# A nanobody against a helix-turn-helix regulator

Our target was a helix-turn-helix transcriptional regulator from Mammaliicoccus.

Target sequence: MYKLKRKKFLVKLVEIDLNGNSFSKLVPINRSYLSNILTGKAKPSELMVLKFAKVLKCDVNEIFEVFDESGE

Starting nanobody, numbered sequentially along its chain: EVQLVESGGGLVQAGGSLRLSCVASGIKLRNHFMAWYRQPPGNERDWVATIFRELTNYADSVKGRFTVSRDNAKNTLYLQMNSLEPEDTATYYCWDFRRKIWGQGTLVTVSS

Structure prediction before any mutation:
């Protein structure tokens, strides 16, 4: 299970001169689904996690926390 | 027991090539989310490449020179390293995101 590190993600967007709209078009990803990932309401699939990292040109571990269902 | 074992490291001159292997036991790698990392002497572990199914992602420092791939029949993850530079000198580790396990590492030394 993967949870987005919101602060790290937002810093990465600024570093590569993207915003929520331009990032969502590059993945691509629906804006409301992106919002749910940012707030923790949705947990992205492994494929989506790698797509995020690829657009941001970074390591998955930099922007996602990996945890199991039972609890961290 | 799940284990990852890296091999293929050694001493190579700048401009040379090596292929690293990461053999898994106790799991099948076919659908696993995997990565290569490296730890230069006296430094922190750096990300190198990530693979899930057909999708790959590379650190800018290795892009165009390194290729990550998987052979499902041999249950093995590979890292093909071309145009090696002294800055590529490190212990290389494979990582399984789902299991959160590392291999023991294989040392690559690139001489000028």
């Amino acid at each position: 299970m993967y949870k987005l590190k919101r602060k790290k993600f937002l810093v990465k967007l600024v570093e590569i001169d993207l915003n929520g709209n331009s990032f969502s078009k590059l993945v691509p990803i629906n804006r409301s689904y992106l919002s749910n990932i940012l707030t923790g309401k949705a947990k992205p699939s492994e494929l989506m996690v790698l797509k995020f990292a690829k657009v941001l040109k970074c390591d998955v571990n930099e922007i996602f926390e990996v945890f199991d269902e039972s609890g961290e | 027991e799940v284990q990852l074992v890296e091999s293929g490291g050694g001493l190579v001159q700048a401009g040379g090539s090596l292929r690293l292997s990461c053999v898994a036991s106790g799991i099948k790698l076919r659908n696993h989310f995997m990565a290569w990392y490296r730890q230069p002497p006296g430094n922190e572990r750096d990300w190198v490449a990530t693979i899930f199914r057909e999708l790959t992602n590379y650190a800018d420092s290795v892009k165009g020179r390194f290729t990550v791939s998987r052979d499902n029949a041999k249950n093995t993850l590979y890292l093909q390293m071309n145009s090696l530079e002294p800055e590529d000198t490190a212990t290389y580790y494979c990582w399984d995101f789902r299991r959160k396990i590392w291999g023991q590492g294989t040392l690559v030394t690139v001489s000028s």

Every complex of target and binder here was modeled, and every binding outcome was predicted from those models rather than measured.

## CDR1 and the target's helices

We begin in the binder's CDR1 with Phe33Trp, which was predicted to bind far worse than the starting design. Look at what the phenylalanine had around it: the target's Tyr2, Glu46, Val49, Leu50 and Val60, a largely hydrophobic patch. With tryptophan, the binder could not be placed reliably on the target, so there were no new contacts to inspect. Perhaps the double ring was too bulky. The starting design remained the template, meaning the best design so far, on which the next mutation was made.

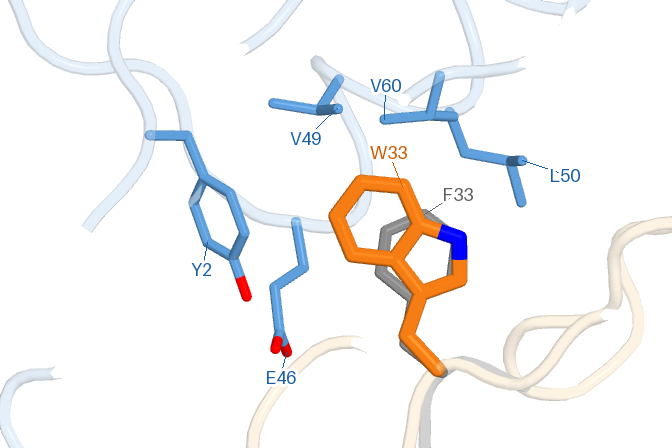
Phe33Trp, with the old side chain in gray, the new one in orange, and the target's Tyr2, Glu46, Val49, Leu50 and Val60 in blue. Throughout, dashed lines are the polar contacts of just the one model drawn; only those that persist from model to model count as bonds in the text.

Round two, His32Arg, changed the neighboring CDR1 residue and was computed to be favorable. Neither histidine nor arginine kept a steady hold on any target residue, so the contacts did not explain the gain. Arg32 became part of the template.

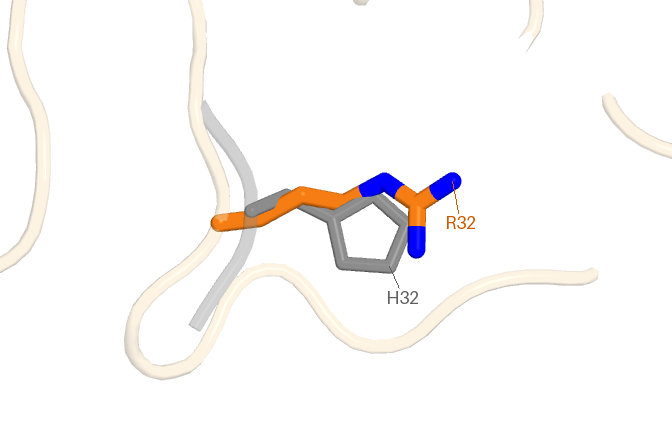
His32Arg, with no target residue near enough to be drawn.

In round three, Phe33Thr was expected to reduce affinity. Threonine lay against the target's Glu46 and hydrogen-bonded to it through both backbone and side chain, but it reached none of the ring's other partners. The binder's Arg98 also lost its salt bridge to Glu46. The new hydrogen bonds apparently could not pay for those losses, and the template kept Phe33.

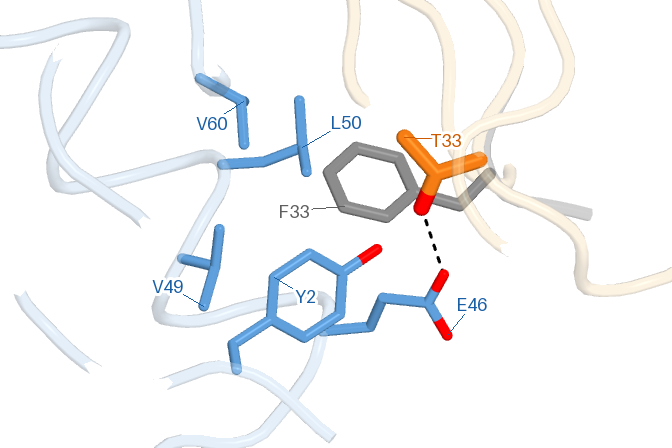
Phe33Thr beside the target's Tyr2, Glu46, Val49, Leu50 and Val60.

## Around the target's Val60 and Leu50

Round four took us to CDR3, where Phe97Ala was computed to be strongly unfavorable. The ring had rested on the target's Val60, whereas alanine touched Val66 instead. Over in CDR2, the binder's Leu55 traded the target's Lys54 for Leu47. A methyl group buries much less surface than a ring, which probably left Val60 poorly covered. Phe97 stayed.

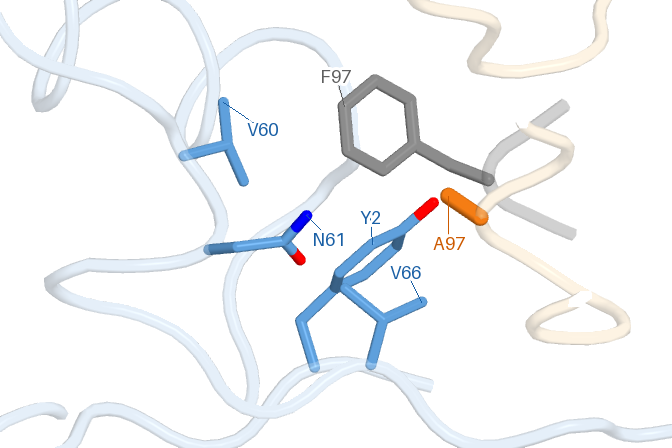
Phe97Ala among the target's Tyr2, Val60, Asn61 and Val66.

With Thr50Asn in CDR2, the round five design was predicted to bind much worse. The binder's threonine had sat against the target's Leu50, while asparagine only grazed that leucine and Val60. The binder's Phe97 gained contact with the target's Asn61, but Leu55 came off the target's Lys54, and Asn57 lost its hydrogen bond to the backbone of the target's Cys58. Threonine offers a leucine a methyl group, and a polar amide was likely a poor substitute. The mutation was dropped.

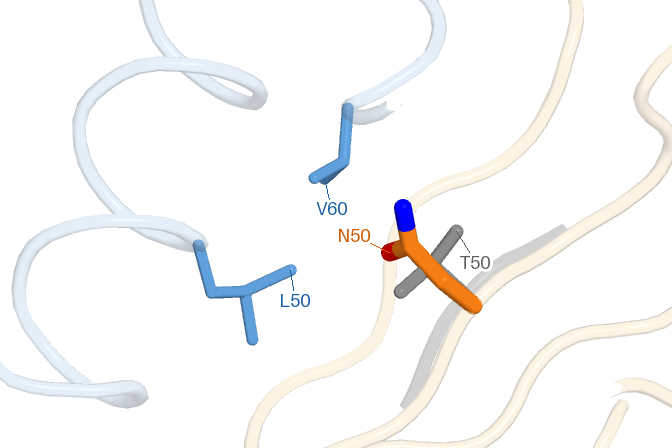
Thr50Asn with the target's Leu50 and Val60.

## CDR2 beside the target's Glu46 and Leu47

Round six, Phe52Tyr in CDR2, left predicted binding about the same. Both rings leaned on the target's Glu46 and Leu47, and the added hydroxyl found no hydrogen-bonding partner on the target. The template was unchanged.

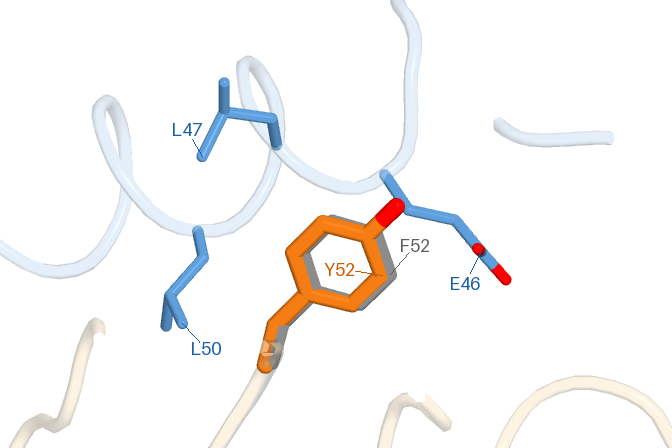
Phe52Tyr next to the target's Glu46, Leu47 and Leu50.

At the same position, Phe52Leu in round seven was expected to enhance affinity. Leucine kept the same target partners, Glu46 and Leu47, while the binder's Phe97 picked up the target's Val66. Notice that an aromatic ring was not required here. A smaller aliphatic side chain may have fitted the helix surface more comfortably, though the contacts alone could not establish that. Leu52 joined Arg32 in the template.

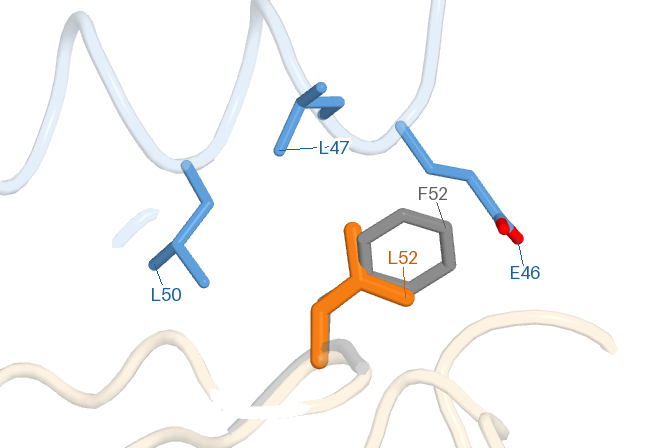
Phe52Leu next to the target's Glu46, Leu47 and Leu50.

## Along the target's backbone

Round eight brought Lys100Ala in CDR3, and this design was predicted to bind worse. Lysine had hydrogen-bonded to the backbone of the target's Val66 and stretched along Val66, Phe67 and Asp68. Alanine made no lasting contact, presumably for lack of both reach and a side-chain donor. In CDR2, Leu52 gained the target's Leu50, but Leu55 lost the target's Lys54, and Asn57 lost its bond to the backbone of the target's Ala53. The template retained Lys100.

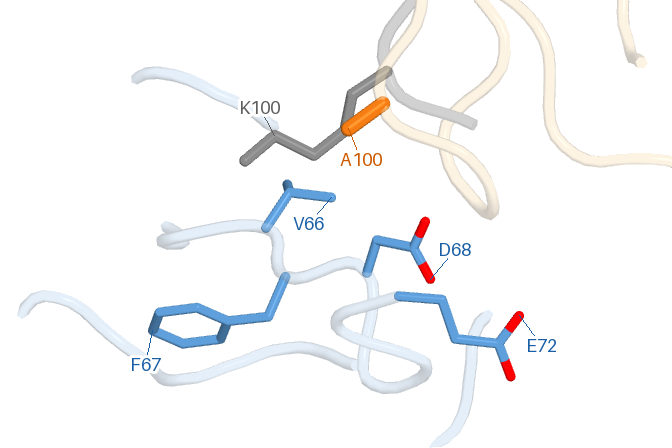
Lys100Ala with the target's Val66, Phe67, Asp68 and Glu72.

Asn57Leu, in CDR2, was computed to be roughly neutral in round nine. Asparagine had hydrogen-bonded to the target backbone at Ala53 and Cys58 and rested on Lys54. Leucine gave up those bonds and settled against the target's Leu50, Ala53 and Lys54. Meanwhile, the binder's Leu52 replaced its Thr50 on the target's Leu50, and its Leu55 and Phe97 let go of the target's Lys54 and Val66, respectively. New hydrophobic packing seems to have just offset the losses, and Asn57 stayed.

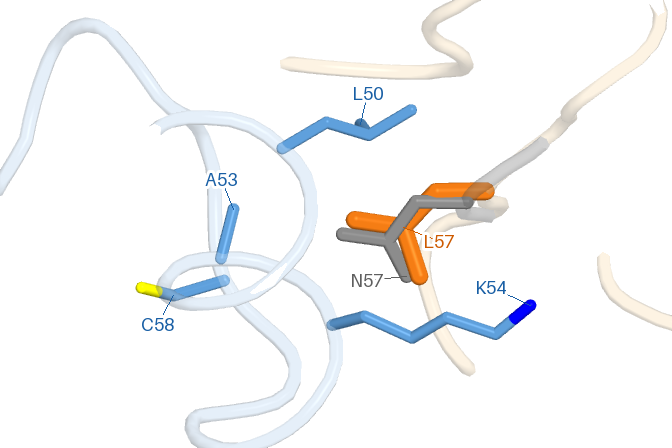
Asn57Leu alongside the target's Leu50, Ala53, Lys54 and Cys58.

## CDR1 and the hydrophobic patch

In round ten, Phe33Val was expected to reduce affinity sharply. Of the phenylalanine's target partners, valine touched only Glu46, and the binder's Phe97 exchanged the target's Val66 for Asn61. So hydrophobicity alone was apparently not enough without length. Valine is shaped much like threonine but cannot form a side-chain hydrogen bond, which might explain its larger penalty, although the two were made on different templates. Valine was not kept.

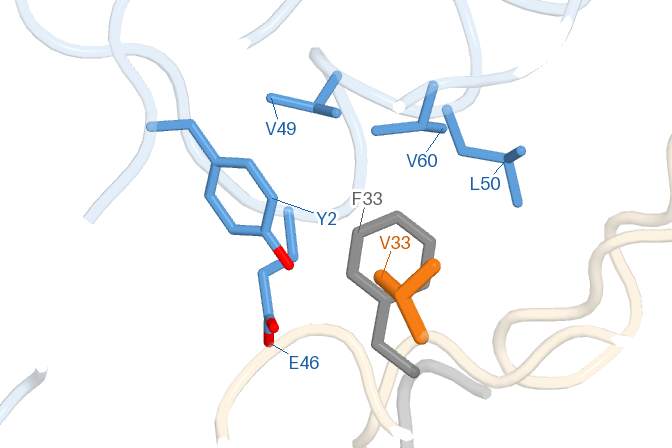
Phe33Val with the target's Tyr2, Glu46, Val49, Leu50 and Val60.

Phe33Tyr followed in round eleven and was computed to be highly unfavorable. Where phenylalanine had covered the hydrophobic patch, tyrosine, like tryptophan, gave no trustworthy arrangement of the complex. The difference was a single hydroxyl, which may have lacked room or been costly to bury. Recall that the same addition had been tolerated at binder position 52. The template stood as it was.

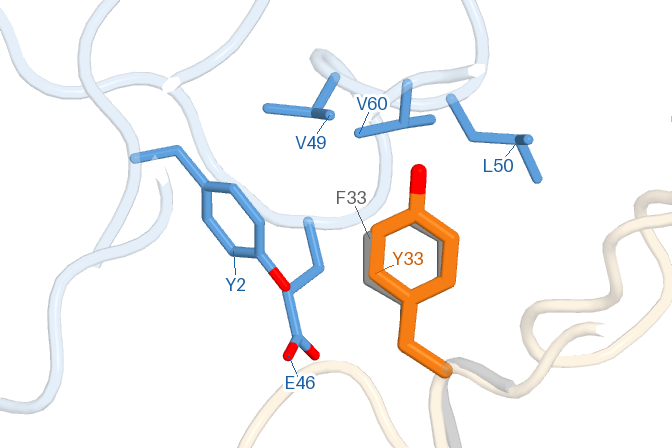
Phe33Tyr shown with the target's Tyr2, Glu46, Val49, Leu50 and Val60.

## CDR2 and the target's charged residues

For Thr56Glu, the CDR2 mutation of round twelve, expected affinity hardly moved. Both residues hydrogen-bonded to the target's Lys54 through their own backbone, a bond that need not depend on the side chain. You might have anticipated a salt bridge between glutamate and that lysine, but none appeared. Thr56 remained.

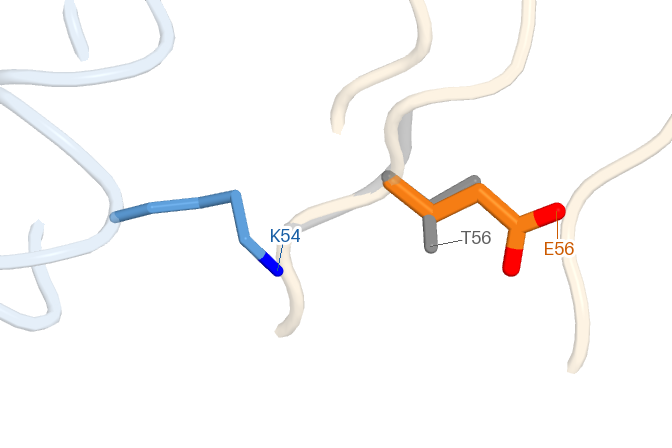
Thr56Glu beside the target's Lys54.

Round thirteen made Leu52Glu, and the design was predicted to bind far worse. Leucine had lain against the target's Glu46 and Leu47, but with glutamate no dependable binding geometry emerged. A plausible reading is that a carboxylate both repelled Glu46 and removed the nonpolar surface that leucine, phenylalanine and tyrosine had all offered. The template kept Leu52.

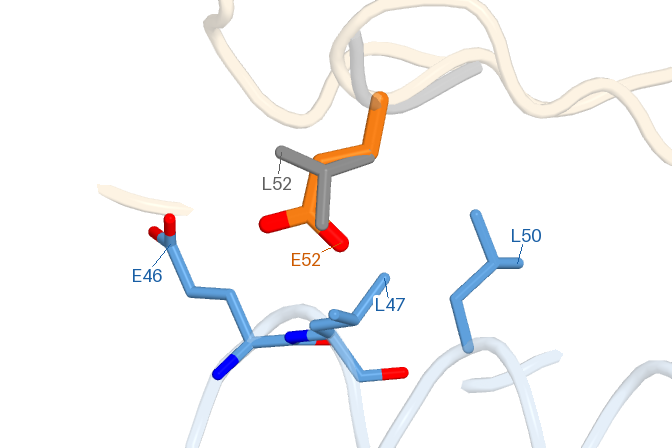
Leu52Glu laid onto the earlier design's pose, with the target's Glu46, Leu47 and Leu50.

## Around the target's Tyr2 and Val66

Round fourteen made Phe33Met in CDR1, and the design was predicted to bind better. Methionine held on to the target's Tyr2, Leu50 and Val60 while giving up Glu46 and Val49. Around it, the binder's Phe97 gained the target's Tyr2 and Asn61, and Leu55 gained the target's Lys51.

Why methionine? It reaches farther than valine or threonine, yet is slimmer and more flexible than the aromatic side chains. It may therefore have filled the patch while letting its neighbors settle closer, even with fewer partners of its own. Met33 entered the template alongside Arg32 and Leu52.

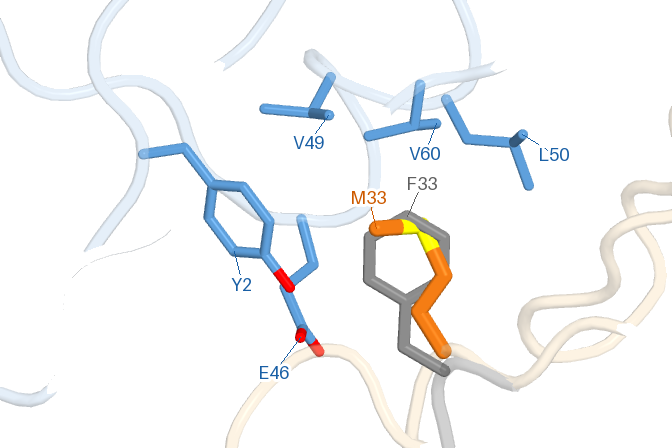
Phe33Met among the target's Tyr2, Glu46, Val49, Leu50 and Val60.

Back in CDR3, Lys100Arg was computed to make little difference in round fifteen. Arginine did what lysine had done, lying against the target's Val66 and hydrogen-bonding to its backbone. Taken with the alanine result, this suggested that either long hydrogen-bond donor would serve. Lys100 was left in place.

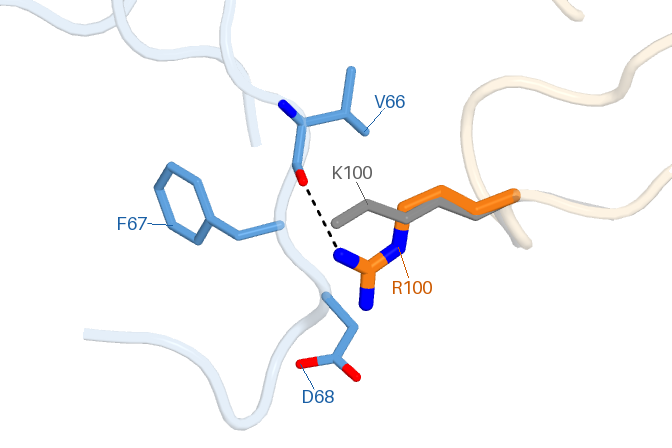
Lys100Arg alongside the target's Val66, Phe67 and Asp68.

## The target's loop at Cys58 and Asp59

In round sixteen, the CDR2 mutation Asn57Lys was expected to reduce affinity greatly. Asparagine's bonds to the target backbone at Ala53 and Cys58 disappeared, and the new side chain lay against the target's Ala53, Lys54, Lys57 and Cys58. The binder's Met33 swapped the target's Leu50 for Glu46, while its Trp47 and Leu55 lost the target's Cys58 and Lys51, respectively.

Remember that leucine had given up the same hydrogen bonds at little cost. The likelier trouble was a positive charge set among the target's own lysines, without leucine's compensating contact with Leu50. The template kept Asn57.

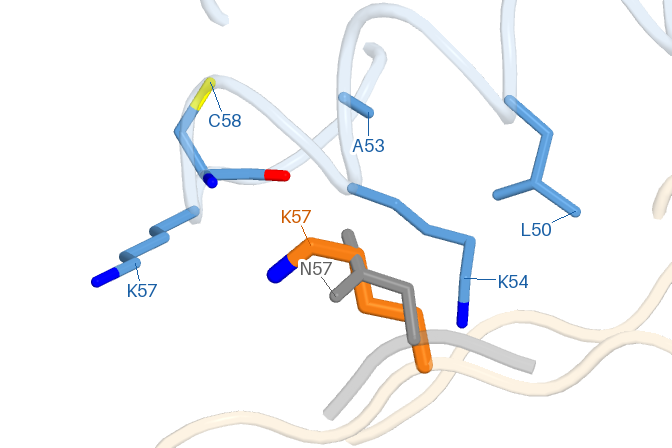
Asn57Lys with the target's Leu50, Ala53, Lys54, Lys57 and Cys58.

With Phe97Tyr in CDR3, round seventeen gave a design predicted to bind about as well as the template. Tyrosine stayed on the target's Val60 and Asn61, lost Tyr2, and added a hydrogen bond to Asp59. The binder's Leu55 also picked up the target's Leu47. A new hydrogen bond has to compete with bonds to water, and here the gains and losses seemed to cancel. Phe97 was retained.

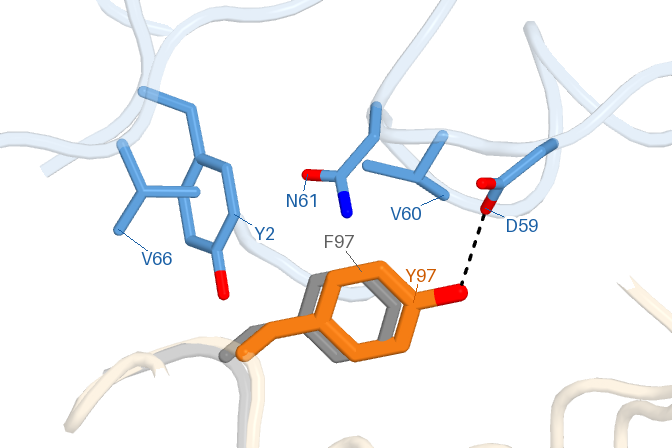
Phe97Tyr among the target's Tyr2, Asp59, Val60, Asn61 and Val66.

## CDR1 and the target's Glu46

Round eighteen, Asn31Asp in CDR1, was computed to be essentially neutral. Both side chains merely brushed the target's Glu46, probably too lightly for the added negative charge to matter. The mutation was not carried forward.

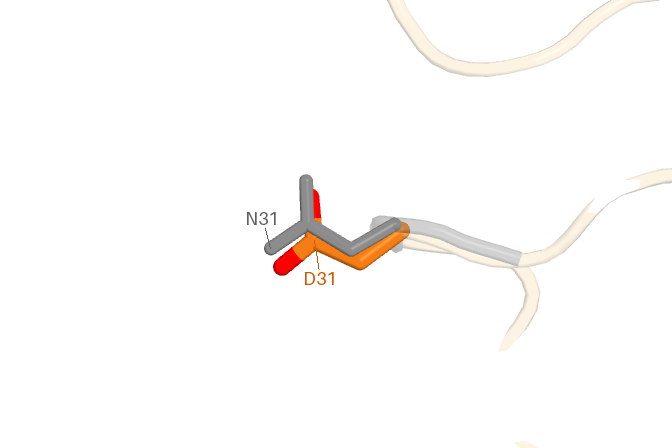
Asn31Asp, with no target residue close enough to be drawn.

## The interface as a whole

The best design overall carried His32Arg, Phe33Met and Phe52Leu. It was predicted to bind far better than the starting nanobody, and its interface was modeled with confidence.

Final sequence: EVQLVESGGGLVQAGGSLRLSCVASGIKLRNRMMAWYRQPPGNERDWVATILRELTNYADSVKGRFTVSRDNAKNTLYLQMNSLEPEDTATYYCWDFRRKIWGQGTLVTVSS

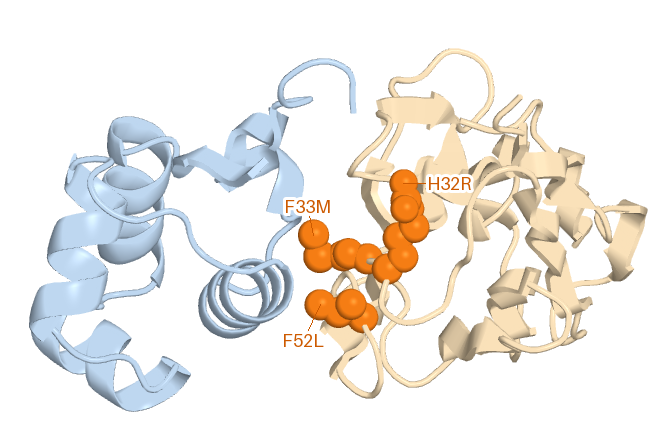
The whole final complex, with the target in pale blue, the binder in pale orange, and the side chains that differ from the start as orange spheres.

So what did this target want from a binder? Above all, the predictions favored well-fitted hydrophobic cover for its Tyr2, Leu50 and Val60. At binder position 33, that meant a long, slim side chain, with methionine ahead of phenylalanine. They also favored an aromatic ring at 97, threonine over asparagine at 50, and leucine over either ring tried at 52.

Around that center, they favored side chains that engaged the target's backbone: lysine or arginine at binder position 100, and asparagine at 57, where leucine's packing did about as well. The final model also had the framework residues Tyr37 and Trp47 on the target's loop around Asp59, the binder's Leu55 and Thr56 at the target's Lys54, and its Arg98 in a salt bridge with the target's Glu46. Of these, only Thr56 was varied, with little effect.

As for what to avoid, the predictions argued against short side chains or rings larger than phenylalanine at binder position 33, and against trimming 97 or 100 to alanine. They also argued against pressing like charges together, as with glutamate at 52 beside the target's Glu46, or lysine at 57 among the target's lysines.